# A minibinder against the helical surface of CutC

The starting design is a 90-residue minibinder that sits against a largely helical surface of CutC, a PF03932 family protein from Bacteroidota. All structures here are computer models, and each effect on binding is predicted from them rather than measured.

Target sequence: MDIKFEICCGNLQSALNAQLAGANRVELCSALSLGGLTPSYGFIEQARRRLKIDINVLIRPRQGDFLYESEEVAEMISDIQACARLGVNGVVIGALDPYGNVDMDSCRAMVAVAKHLGLSVTFHRAIDRAANIFAALEDAIALGVDRVLTSGGKPTAMEGLEILAKMNRFASGKTIIMPGAGVNSDNIKEILATTGAREIHFSGSTTYDSPMIYREGVSFTPSNMGGDFTRTESSVDKIRETIGAVK

Starting design: MNLNGEERERLERLIAELIPLFDAQMDALDQGILGAVTDENARDLFARARELAAEHGFPDLSEDELVFVVIRAYFELRKERRARRARRRR

Binder helix 3 supplies most of the interface, with acidic residues at its start, hydrophobic ones in the middle and arginines near target D103 and D105. Helix 2 lies beside target A112, V113 and H116, helix 1 reaches target D105 and R108, and the loop between them meets target A142 and L143.

Each design is built from and compared with the reference, the best design so far, which is initially the starting design. Edits carry forward only when a design becomes the reference.

## Helices 2 and 3 and their surroundings

Y74→V shortens a helix 3 residue that rests on target A109. The design is predicted to bind more weakly. It has no reliable modelled placement, and valine may be too short to reach the small alanine.

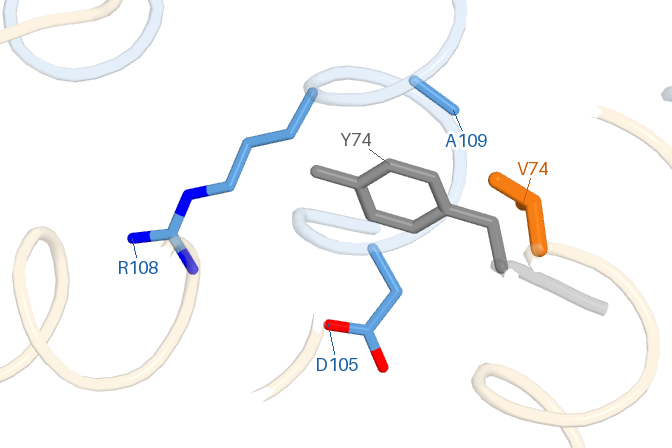
Y74→V near target D105, R108 and A109, with the old side chain gray, the new one orange and target residues blue. Here and below, any dashes link polar atoms that lie close in one sampled model; a bond that most other predictions lack is treated as absent in the text.

F46→A removes a helix 2 ring that lies against target A112, V113 and H116. Predicted affinity falls. The binder's position becomes uncertain, plausibly because a methyl group leaves this largely nonpolar patch uncovered.

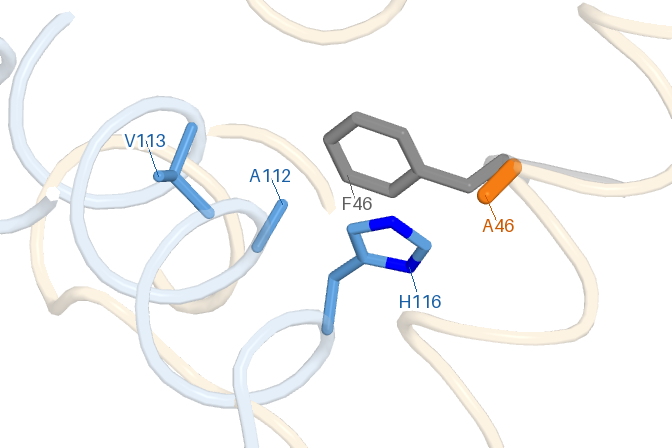
F46→A, overlaid on the reference pose, with target A112, V113 and H116.

E63→D/F75→L changes two helix 3 residues: E63 hydrogen-bonds to target H116, and F75 touches target S70, V73 and A74. Predicted affinity is about the same. The shorter D63 only grazes the histidine, while L75 keeps all the ring's partners, suggesting that position 75 need not be aromatic.

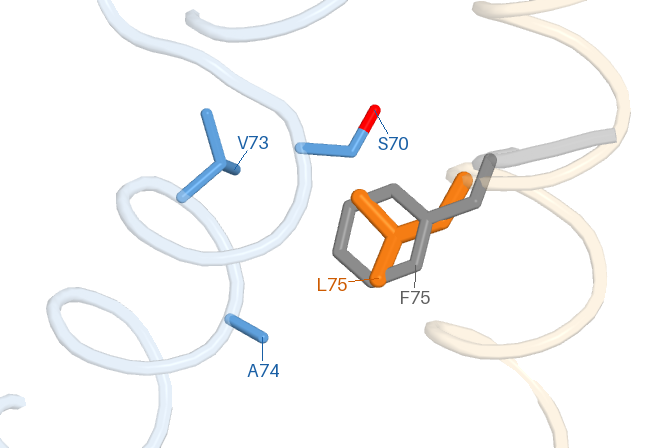
F75→L with target S70, V73 and A74.

R78→P replaces a helix 3 arginine that hydrogen-bonds to the target's Y68 backbone, S70 and S106, forms a salt bridge with its D103 and touches its D105. The design is expected to bind about as tightly as the reference. Proline makes no lasting contact, binder F75 loses target A74, and binder R81 loses its salt bridge to target D105. The contacts do not explain this tolerance.

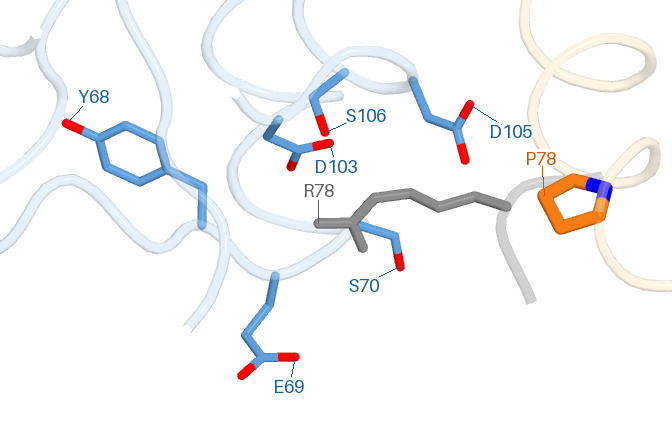
R78→P with target Y68, S70, D103, D105 and S106.

Y74→M exchanges the ring on target A109 for a flexible chain. Predicted binding is essentially unchanged. Methionine still touches that alanine, so reach probably matters more than aromaticity.

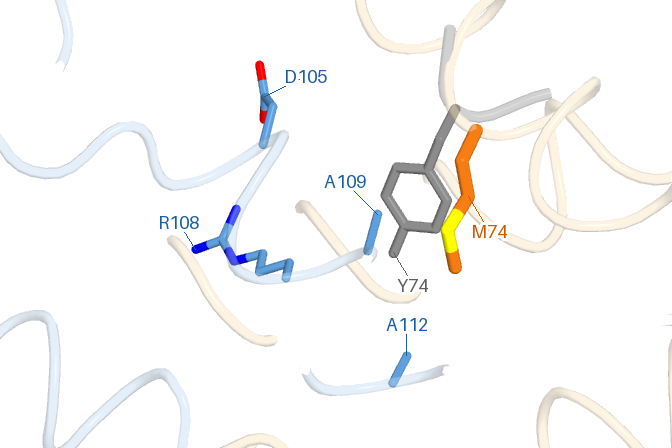
Y74→M with target D105, R108, A109 and A112.

F46→N puts a small amide in place of the ring covering target A112, V113 and H116. The edit is expected to hurt. No dependable pose emerges, and asparagine is probably too short and polar for this patch.

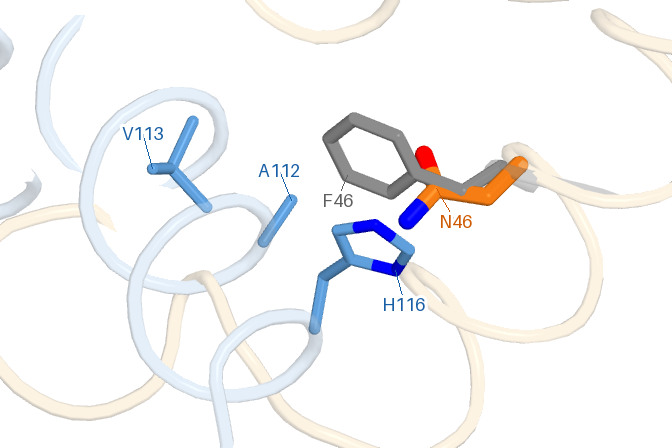
F46→N, overlaid on the reference pose, with target A112, V113 and H116.

A36→M/L45→Y enlarges a loop residue touching target A142 and a helix 2 residue that just brushes target A112. Predicted affinity falls. The complex cannot be modelled with confidence; crowding is possible, but neither edit can be blamed individually.

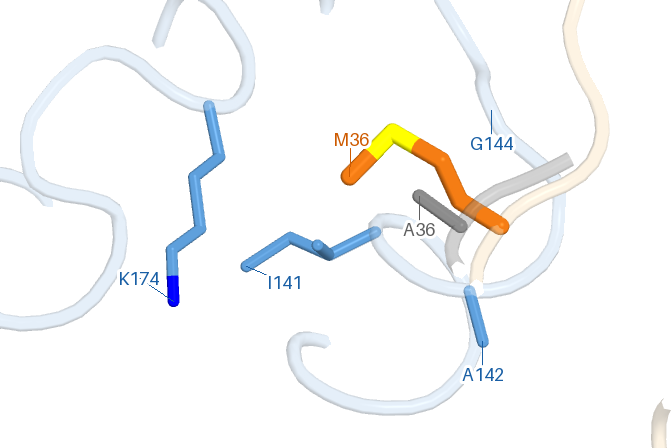
A36→M with target I141, A142 and G144.

F46→K introduces a positive charge where phenylalanine meets target A112, V113 and H116. The design is predicted to bind more weakly. Its placement is unresolved, as with alanine and asparagine, and together these variants suggest a need for a large hydrophobic group.

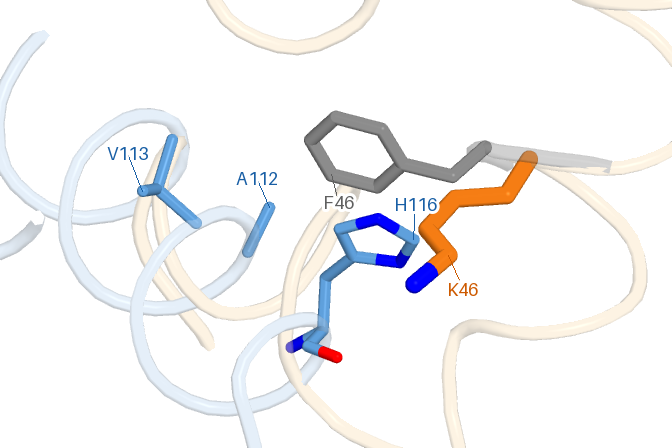
F46→K, overlaid on the reference pose, with target A112, V113 and H116.

## Around target D105, R108 and A109

R81→V removes a helix 3 salt bridge to target D105. Predicted affinity drops. The model settles on no clear arrangement, perhaps because valine cannot pair with the aspartate's charge.

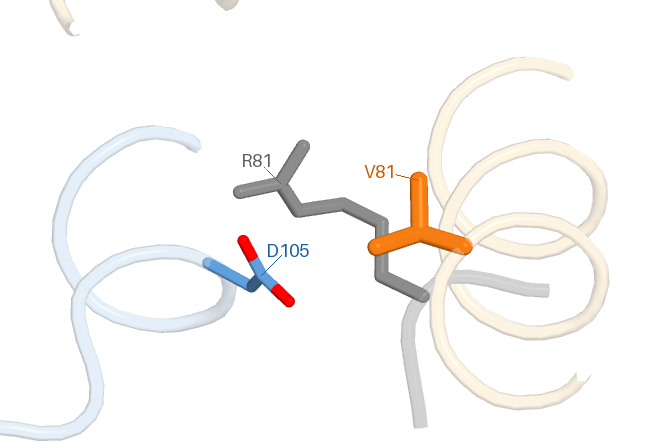
R81→V with target D105.

R81→Y replaces the same partner of target D105 with a large, neutral ring. This edit is also expected to hurt. The pose is again uncertain, so bulk does not appear to substitute for charge. The salt bridge may not be the whole explanation, since R78→P loses it without a predicted cost.

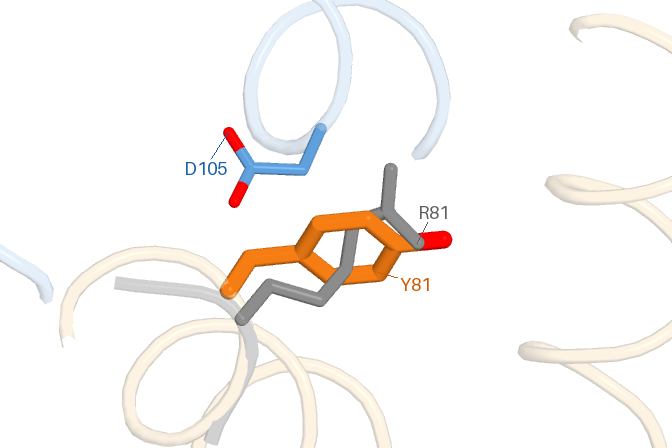
R81→Y with target D105.

M26→R/R81→Y combines that removal of the salt bridge with an edit in helix 1, where M26 lies against target D105 and R108. The pair is predicted to bind more weakly than the reference. No trustworthy pose results, and because R81→Y is unfavorable alone, the effect of M26→R is unclear.

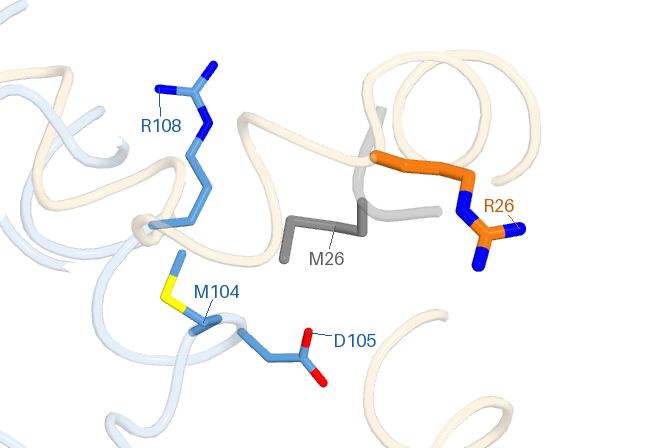
M26→R, overlaid on the reference pose, with target M104, D105 and R108.

Y74→F takes the hydroxyl off the ring that contacts target A109. Predicted affinity holds about level. Phenylalanine keeps the contact, which fits the valine and methionine results: a long hydrophobic side chain seems sufficient.

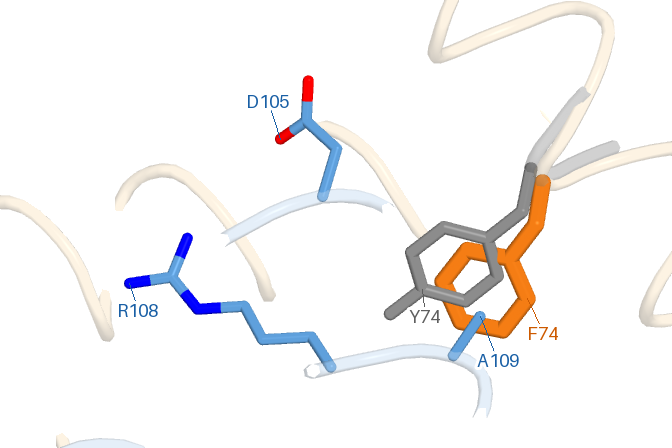
Y74→F with target D105, R108 and A109.

## The binder loop, helix 1 and the middle of helix 3

V37→I adds a carbon to a loop residue that touches target L143 and shares a backbone-to-backbone hydrogen bond with target A142. The design is predicted to bind more tightly and becomes the reference. I37 lies against target R108 and V111 instead, and binder A42 gains contact with target K115. The larger side chain may seat the loop better against that target helix.

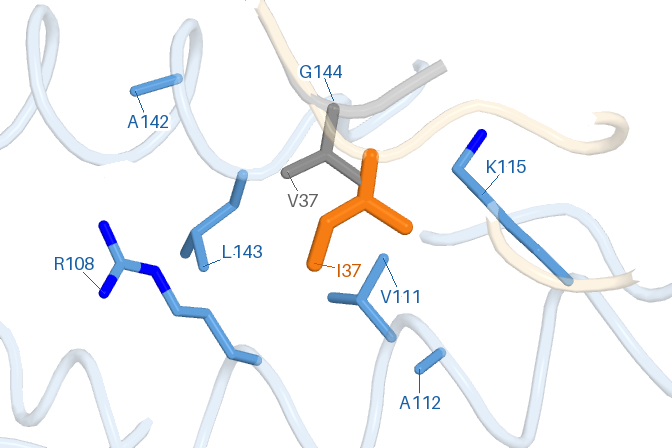
V37→I with target R108, V111, K115, A142 and L143.

F75→V shrinks the side chain resting on target S70, V73 and A74. Predicted affinity falls. Valine retains only the serine, while binder I71 gains target A74 and loses target V113. In this setting valine probably covers too little of the surface that phenylalanine and leucine reach.

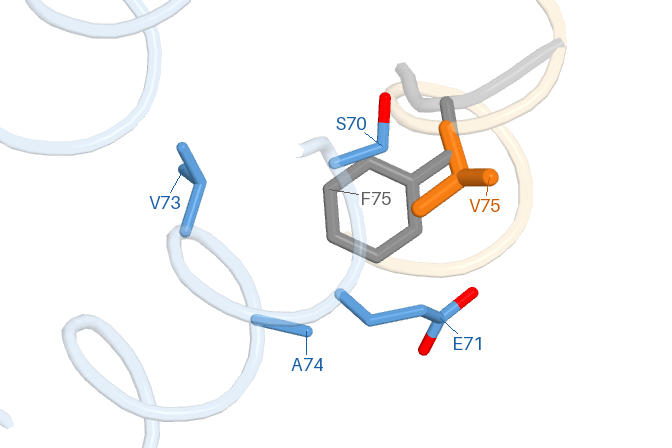
F75→V with target S70, E71, V73 and A74.

L29→M/F68→E alters a helix 1 residue touching target R108 and a helix 3 residue with no consistent target contact. Predicted affinity rises, and both edits join I37 in the reference. M29 touches the same arginine and E68 finds no stable partner, so the contacts neither explain the gain nor assign it to one edit.

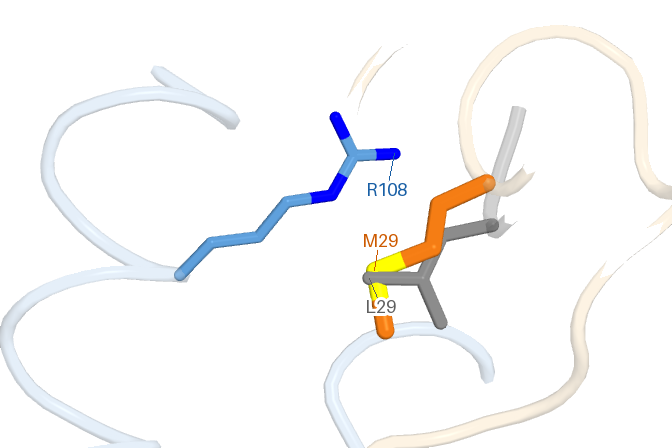
L29→M with target R108.

F75→V is now made in this reference, where the ring touches only target A74. Here the edit is expected to help, and the design becomes the reference. V75 keeps that contact, which binder I71 now shares. Binder D64 adds a backbone hydrogen bond to target Q81 and binder R78 leans on target S70, though binder V67 loses target V113. With M29 and E68 present, the ring seems to contribute less, and a smaller residue may let the helix settle. The same edit can thus have opposite predicted effects in different backgrounds.

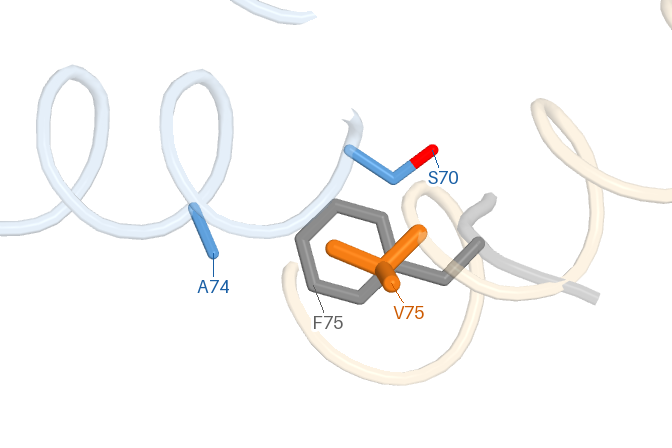
F75→V with target S70 and A74.

I71→G removes a helix 3 side chain that contacts target A74 and I77. The design is predicted to bind more tightly and becomes the reference. Glycine only skims target I77, but binder Y74 gains target A112 and binder V75 gains target S70. Although glycine usually destabilizes helices, the space it frees may let its neighbors approach the target.

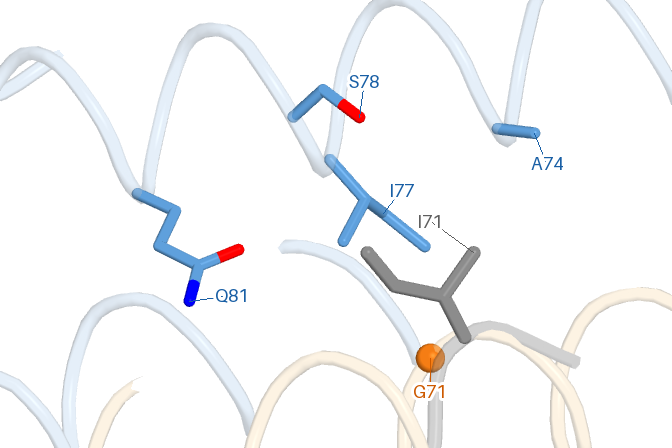
I71→G with target A74, I77, S78 and Q81.

## The whole interface

The best design overall carries L29→M/V37→I/F68→E/I71→G/F75→V. It is predicted to bind far more tightly than the starting design, and its interface is modelled with confidence.

Final design: MNLNGEERERLERLIAELIPLFDAQMDAMDQGILGAITDENARDLFARARELAAEHGFPDLSEDELVEVVGRAYVELRKERRARRARRRR

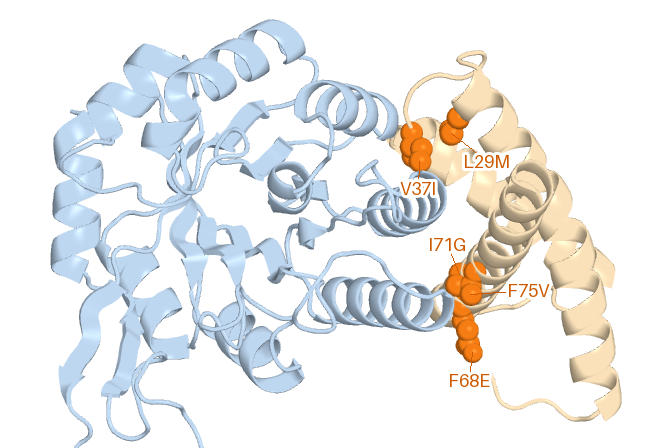
The final complex, with the target pale blue, the binder pale orange and side chains that differ from the start as orange spheres.

The predictions favor large hydrophobic side chains at two binder positions: phenylalanine at 46, against target V113 and H116, and tyrosine, phenylalanine or methionine at 74, against target A109. They also favor isoleucine over valine at binder position 37, and arginine at 81, opposite target D105.

Charged contacts surround this center in the final model. Binder D30 pairs with target R108, binder D64 with target R85, binder R82 with target E69 and binder R85 with target D105, though no edit tests these pairs. Binder R78 is well connected, yet replacing it in the starting design makes little predicted difference.

Small residues at binder positions 71 and 75 are favored in context: valine at 75 only once M29 and E68 are present, and glycine at 71 on top of those edits. The predictions argue against small or polar residues at binder position 46, valine at 74, valine or tyrosine at 81, and the combined enlargement A36→M/L45→Y.